User: The target is a transcriptional regulator from Streptomycetaceae.

Target sequence: MSPYAARASTSSAQPSARRRPGGKREIIGAVALQGATELAVAVRAATAAADGPRARVTALARGYLDFAERNPAVYDALFQLDGGLAYAQEDTPEPLKDAFAALLESLGEVARDGVDQGMFTEVFWACLHGLATLTRAGRLPPEDTERRVQLLVDRLAVV

Starting binder: NFEWLVDLYENFEDDSLEQLMEEARENGNPGMIKVLREQLEEEEEDYEEVLEEMEEADEEDREEYEEDAEDIAFLIRFLKETLSKV

A model of the two together, with the target as the first chain:
Amino acid sequence: MSPYAARASTSSAQPSARRRPGGKREIIGAVALQGATELAVAVRAATAAADGPRARVTALARGYLDFAERNPAVYDALFQLDGGLAYAQEDTPEPLKDAFAALLESLGEVARDGVDQGMFTEVFWACLHGLATLTRAGRLPPEDTERRVQLLVDRLAVV
Amino acid sequence: NFEWLVDLYENFEDDSLEQLMEEARENGNPGMIKVLREQLEEEEEDYEEVLEEMEEADEEDREEYEEDAEDIAFLIRFLKETLSKV
């Protein structure tokens, strides 16, 4: 089961070694939470216009990659920078859980029977993250992004 | 020689926050700008709290509070200057 789909539960509070852990870190965290909210909105808006499970996953992939391309600094706050946020555990903030839920809503429809839908969503997400970061780093030509999306969907989305 | 220490400190103070704020400004993203304004308000409250705690602190603890206040003041100035361009 994906830790992003876990129910809320008690967790150990982060012990404070200092009175203020750093305002920059807290700002990065707040930006990341807003970014997660906006990513969820963008993904759901893209998939709402699509007809059928394969089309929704294709729209999800395009929406995700467009978000990452248009918001590189926010994307970094979400996934590269230390904003002091709990990830992949029961006390993960709701905007991060909801961003994952936005992916799962469509990807769960195309996971094979018997496959952990959350784990499948994580694998698909890892592929999207790799496409986003490698393209931004100049390691993948951006003009081929659509071809890569279609290949990913063809191989991973069982319809 | 402190140049390598400055480099270590500047890596902590790299341009990631500046990039975040510039992106929010350029995109005209009102939700992100609101988040940054809320963070400014929190830093201003933290600054006042540190000053109050410093007034009550033992002499041996005052320097740590002074360092905290300086760090917060720098961040407040940075936020204000960037947000004034919005």

Reply: All structures and binding effects here are computed, not observed.

User: Is p.Glu13Ile + p.Leu75Ile predicted to help or harm binding? The binder's Glu13 has no steady contact, and its Leu75 packs against target Gly23, Lys24 and Ile27.

Reply: Neither, really. Ile13 picks up target Lys24 and Ile28 while Ile75 loses Ile27, so the changes may cancel. The starting binder remains the template, the best design so far, on which each variant is built.

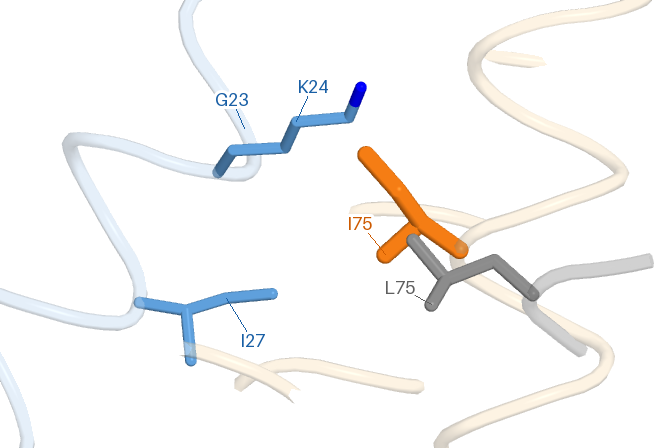
Here p.Leu75Ile faces target Gly23, Lys24 and Ile27, with the old side chain gray, the new orange and the target blue. Only one of the repeated predictions is pictured each time, with dashes for its possible hydrogen bonds; the discussion ignores those that don't recur across predictions.

User: Consider p.Leu20Met + p.Glu64Asp. Leu20 rests on target Val31, Ala73 and Ala77; Glu64 has no regular partner. Does this raise, lower or preserve predicted binding?

Reply: Lowers it. Met20 adds target Ile28, and Asp64 stays free. The contacts don't explain the drop, though flexible methionine may fit less snugly.

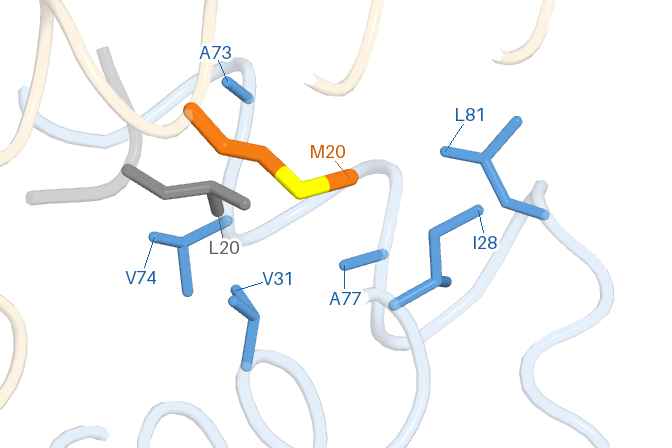
The p.Leu20Met site, with target Ile28, Val31, Ala73 and Ala77.

User: Suppose p.Glu13Asn + p.Tyr65Phe were present. Of the two old residues, only Tyr65 holds a contact, with target Arg19. Would the modelled binder be poorer?

Reply: Yes, poorer. The binder shifts, Asn13 grazes target Lys24, and Phe65 leaves Arg19. The missing hydroxyl may matter, but either mutation could be responsible.

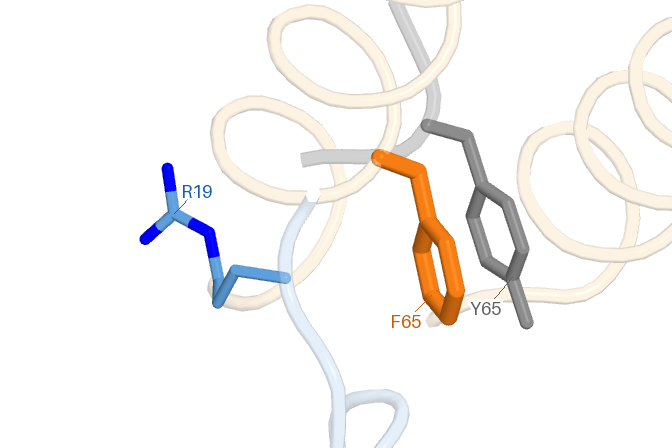
The p.Tyr65Phe site, with target Arg19.

User: What does p.Asp46Gln + p.Glu64Trp do to the complex's predicted strength? Asp46 lies near the like-charged target Glu26, and Glu64 is unengaged.

Reply: Nothing notable. In a shifted pose, Gln46 brushes target Arg19 and Trp64 lies against Gln14 and Pro15. Neither removing the charge nor adding peripheral packing brings an evident gain.

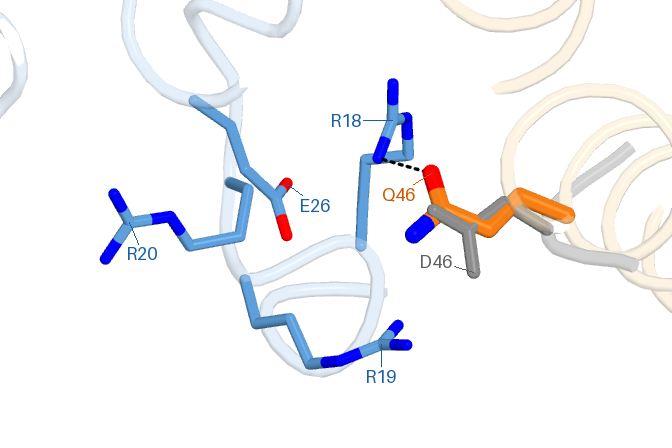
The p.Asp46Gln site, with target Arg19, Arg20 and Glu26.

User: True or false: p.Glu23Val + p.Glu43Asn would boost predicted affinity. Glu23 touches target Asn71 and Ala73 and hydrogen-bonds to the backbone of Ala73 and Val74. Glu43 sits near target Glu26.

Reply: False; it stays level. Val23 packs against target Ala73 and Val74, and Asn43 makes no lasting contact. Nonpolar packing and reduced repulsion may offset the lost hydrogen bonds.

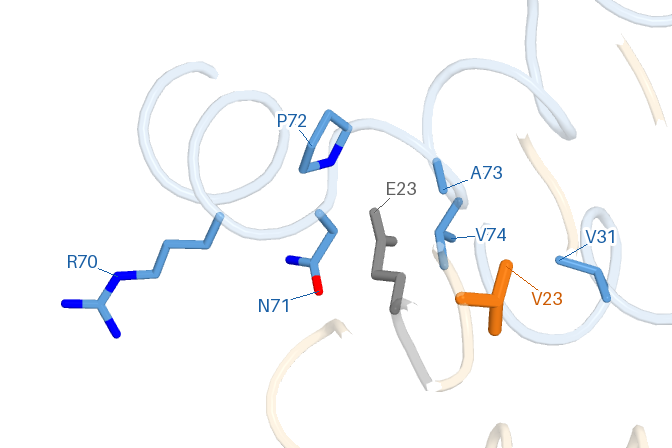
The p.Glu23Val site, with target Asn71, Ala73 and Val74.

User: Describe the change in predicted affinity from p.Leu36Ile. Leu36, in the binder's second helix, only skims target Ile27 and Val31.

Reply: It rises, making this the template. Ile36 has no steady contact, but the binder resettles and its Leu20 gains target Ile28. The benefit is probably indirect, through how the helices sit.

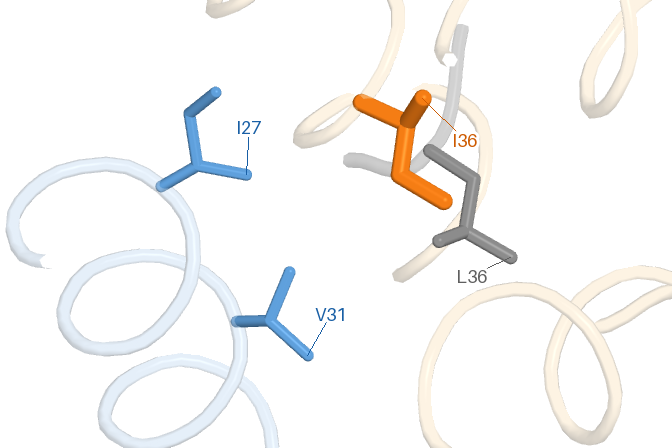
The p.Leu36Ile site, with target Ile27 and Val31.

User: Does p.Gln19Pro + p.Leu20Phe help or harm predicted binding? Gln19 grazes target Ala73, while Leu20 nestles among Ile28, Val31, Ala73, Val74 and Ala77.

Reply: Harms it greatly, and no reliable pose emerges. Proline could disrupt the binder's first helix, and phenylalanine could overfill the hydrophobic patch.

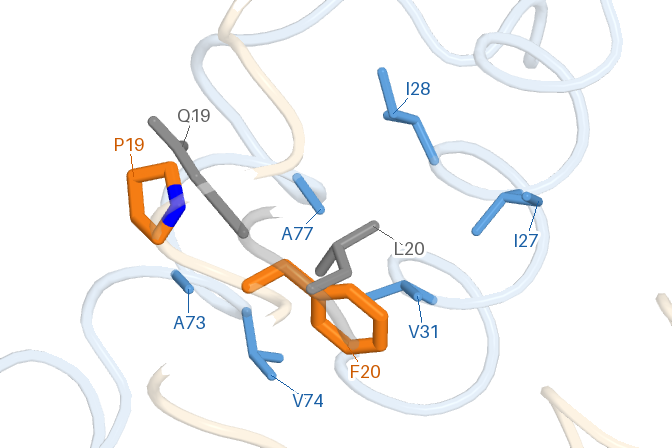
The p.Gln19Pro + p.Leu20Phe sites, with target Ile28, Val31 and Ala73.

User: Consider p.Ile72Val + p.Leu75Ala in the third helix. Ile72 has no stable contact; Leu75 covers target Gly23, Lys24 and Ile27. Where does predicted binding go?

Reply: Sharply down, with no trustworthy pose. Alanine is probably too small to cover that surface, although the pair doesn't isolate it.

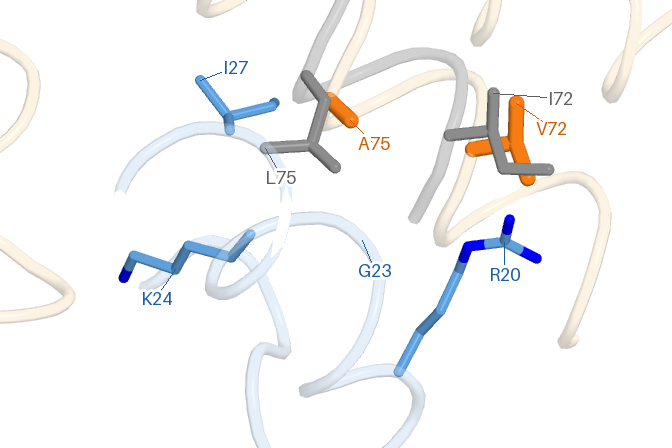
The p.Ile72Val + p.Leu75Ala variant laid onto the earlier pose, with target Gly23, Lys24 and Ile27.

User: In this template, Glu13 packs against target Lys24, Arg25 and Ile28. Would p.Glu13Gly make a poorer binder in the prediction?

Reply: Yes. Gly13 loses those contacts and the binder moves. Glycine offers no side chain for packing and may also loosen the helix.

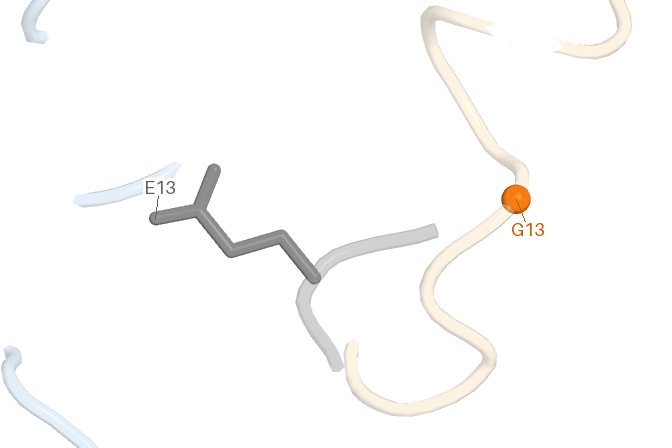
The p.Glu13Gly site, with the old binder laid onto the new pose and no target residue close enough to draw.

User: What does p.Gln39Pro + p.Glu43Gly do to modelled strength? Gln39 lies on target Ile27 and Ala30, and Glu43 brushes Gly23 and Ile27.

Reply: Weakens it severely. Both positions disengage, the pose changes, and the binder's Leu20 and Leu75 lose some packing. Two poor helix formers likely destabilize the second helix.

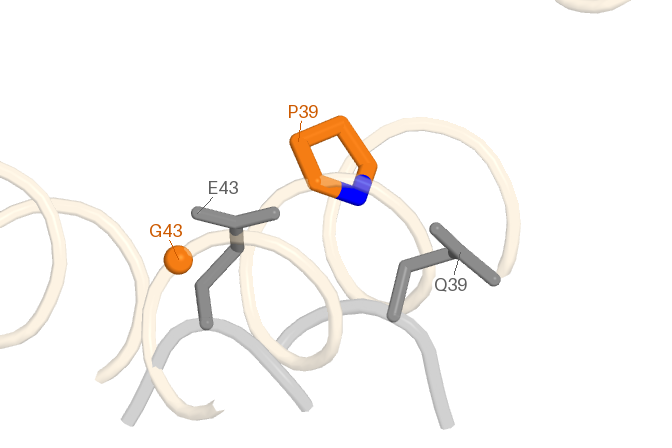
The p.Gln39Pro + p.Glu43Gly sites, with the old binder laid onto the new pose and no target residue in range.

User: True or false: p.Glu13Ser + p.Glu23Ala would boost predicted affinity. Glu13 meets target Lys24, Arg25 and Ile28; Glu23 spans Asn71 to Val74, with its backbone hydrogen bonds.

Reply: False; it drops steeply. The binder shifts, Ser13 just reaches target Lys24, and Ala23 keeps only Ala73. The binder's Asn27 also loses its hydrogen bond to target Asn71. Both replacements seem too short.

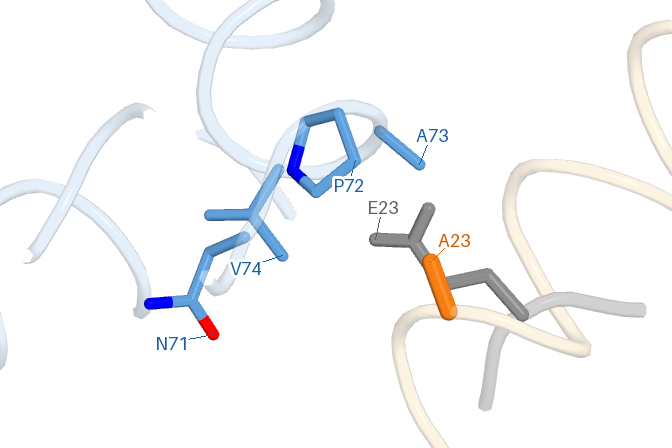
The p.Glu23Ala site, with target Asn71, Pro72, Ala73 and Val74.

User: Describe the predicted effect of p.Glu13Arg + p.Asp68Leu. Glu13 has those same partners, and Asp68 lightly touches target Arg19.

Reply: Affinity falls a long way. In the altered pose, Arg13 has no steady partner and Leu68 meets target Pro21. Losing an acid beside the target's arginines may hurt, but that isn't tested alone.

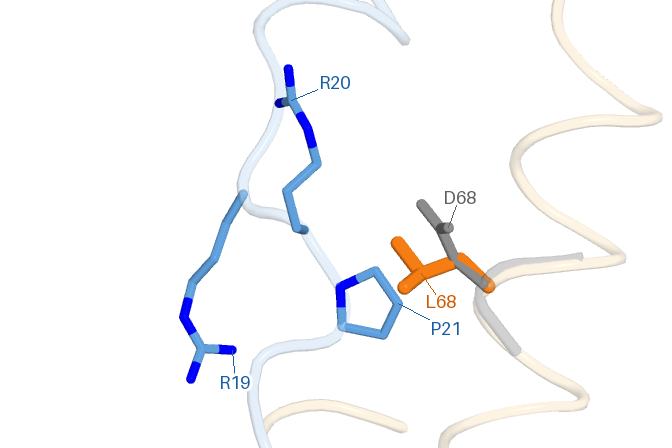
The p.Asp68Leu site, with target Arg19, Arg20 and Pro21 and the old binder laid onto the new pose.

User: Should p.Glu13Trp + p.Leu75Gln help or harm predicted binding? Both old residues touch target Lys24; Glu13 adds Arg25 and Ile28, and Leu75 adds Gly23 and Ile27.

Reply: Harm it. Trp13 keeps the same partners, whereas Gln75 retains only target Lys24. That suggests position 75 prefers a hydrophobic side chain.

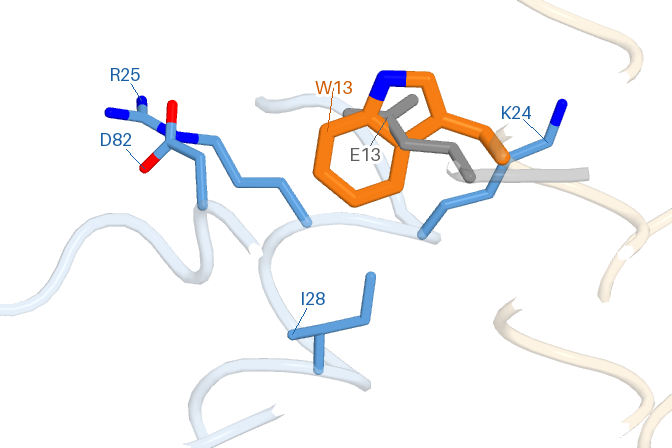
The p.Glu13Trp site, with target Lys24, Arg25 and Ile28 and the old binder laid onto the new pose.

User: Consider p.Glu23Asp alone. Glu23 packs along target Asn71 to Ala73 and bonds to the backbone of Ala73 and Val74. Is predicted binding raised, lowered or preserved?

Reply: Lowered drastically, leaving no dependable pose. Aspartate, one carbon shorter, may miss the backbone while lacking the nonpolar surface that valine offered.

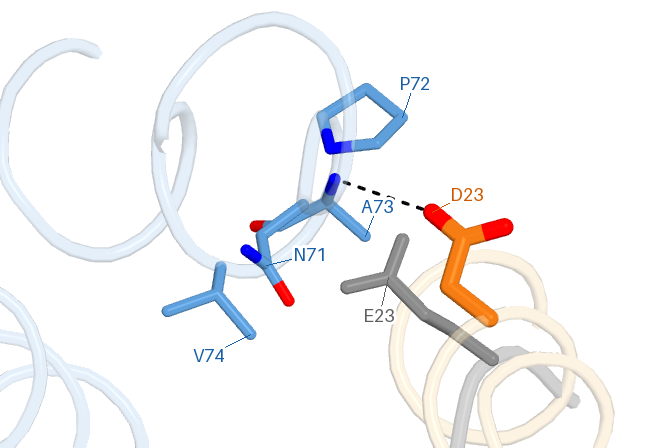
The p.Glu23Asp site, with target Asn71, Pro72, Ala73 and Val74.

User: Suppose p.Glu13Arg + p.Ile72Val were present. Glu13 lies against target Lys24, Arg25 and Ile28, and Ile72 has no regular partner. Would the predicted binder be poorer?

Reply: No, better, and it becomes the template. The pose shifts, Arg13 skims target Lys24, and Val72 stays unengaged, so the contacts don't explain the gain. Both mutations appeared in failed pairs, which casts more suspicion on p.Asp68Leu and p.Leu75Ala.

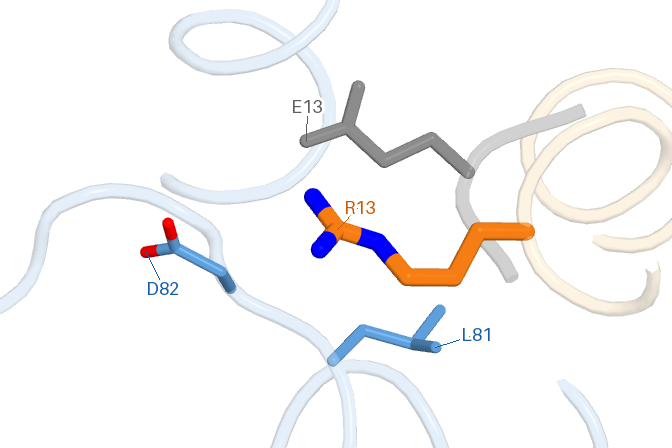
The p.Glu13Arg site, with target Leu81 and Asp82 and the old binder laid onto the new pose.

User: What does p.Glu10Gln + p.Asp46Glu do to computed strength? Glu10 holds no contact. Asp46, though near target Glu26, now packs against Arg20 and forms a salt bridge with it.

Reply: Weakens it greatly. The binder moves, and neither new residue engages the target. The lost bridge is a plausible cause, though glutamine was tolerated at 46 in a template without that bridge.

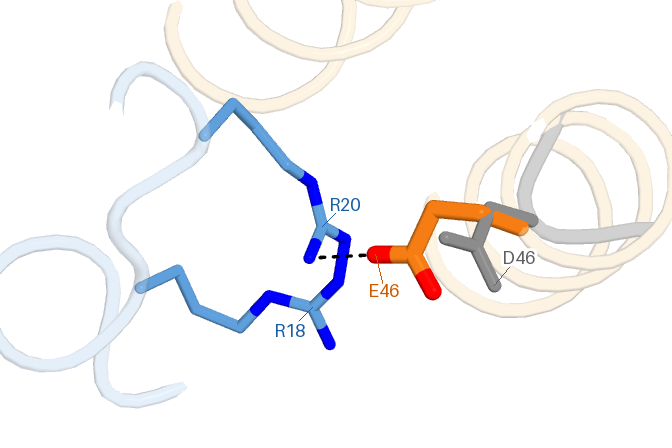
The p.Asp46Glu site, with target Arg18 and Arg20 and the old binder laid onto the new pose.

User: True or false: p.Ser16Met + p.Gln19Arg would boost predicted affinity. Ser16 has no steady contact here, and Gln19 grazes target Ala73.

Reply: True, and both are kept. With the pose adjusted, Met16 packs against target Ile28, Asp76 and Ala77. The binder's Arg19 rests on target Ala73 and forms a salt bridge with Asp76, despite nearby Arg136. Wider hydrophobic coverage and charge pairing may both contribute.

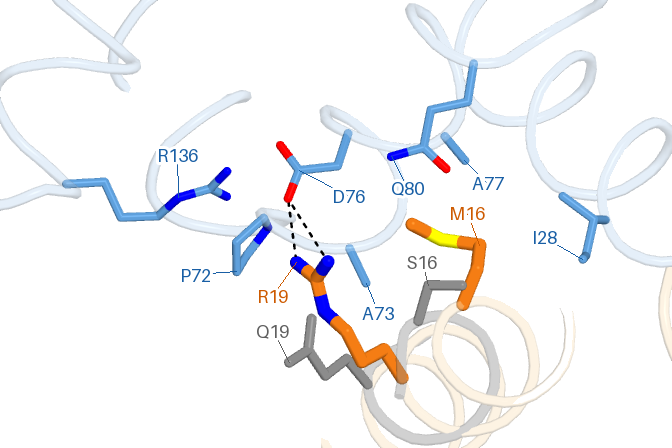
The p.Ser16Met + p.Gln19Arg sites, with target Ile28, Ala73, Asp76, Ala77 and Arg136.

User: Which design is best overall?

Reply: That last variant, carrying p.Glu13Arg + p.Ser16Met + p.Gln19Arg + p.Leu36Ile + p.Ile72Val. It is predicted to bind far better than the start, with a confidently modelled interface.

Final sequence: NFEWLVDLYENFRDDMLERLMEEARENGNPGMIKVIREQLEEEEEDYEEVLEEMEEADEEDREEYEEDAEDVAFLIRFLKETLSKV

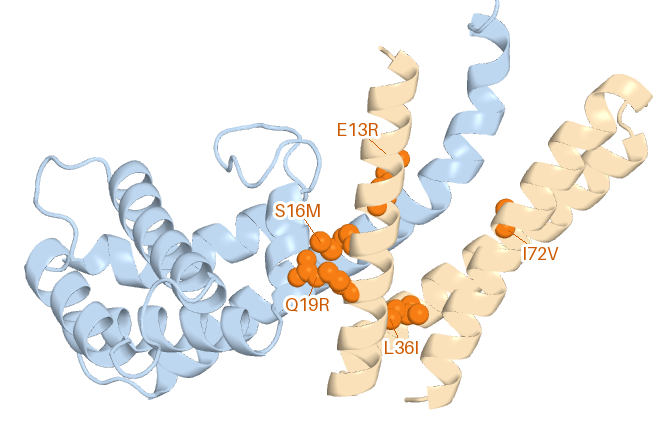
The final complex, with the target pale blue, the binder pale orange and the changed side chains as orange spheres.

User: What does this target want from a binder?

Reply: The predictions favor aliphatic side chains over the target's Ile27, Ile28, Val31, Ala73 and Ala77. The binder's Met16, Leu17 and Leu20 supply much of that cover, helped by Met32, Val35 and Leu79. Position 75 suits leucine, or perhaps isoleucine, against target Gly23 and Lys24.

Polar contacts ring this patch. Binder Glu23 reaches the backbone of target Ala73 and Val74, while binder Asn27 and Asn29 hydrogen-bond to target Asn71 and Glu38. Binder Asp14, Arg19 and Asp68 pair with target Lys24, Asp76 and Arg20, respectively. Long side chains seem preferable at binder position 13.

The predictions argue against aspartate at binder position 23 and glycine at 13. Less certainly, because these came in pairs, they disfavor helix prolines, replacing Leu20, alanine at 23, a small or polar residue at 75, and removing acids that face the target's arginines.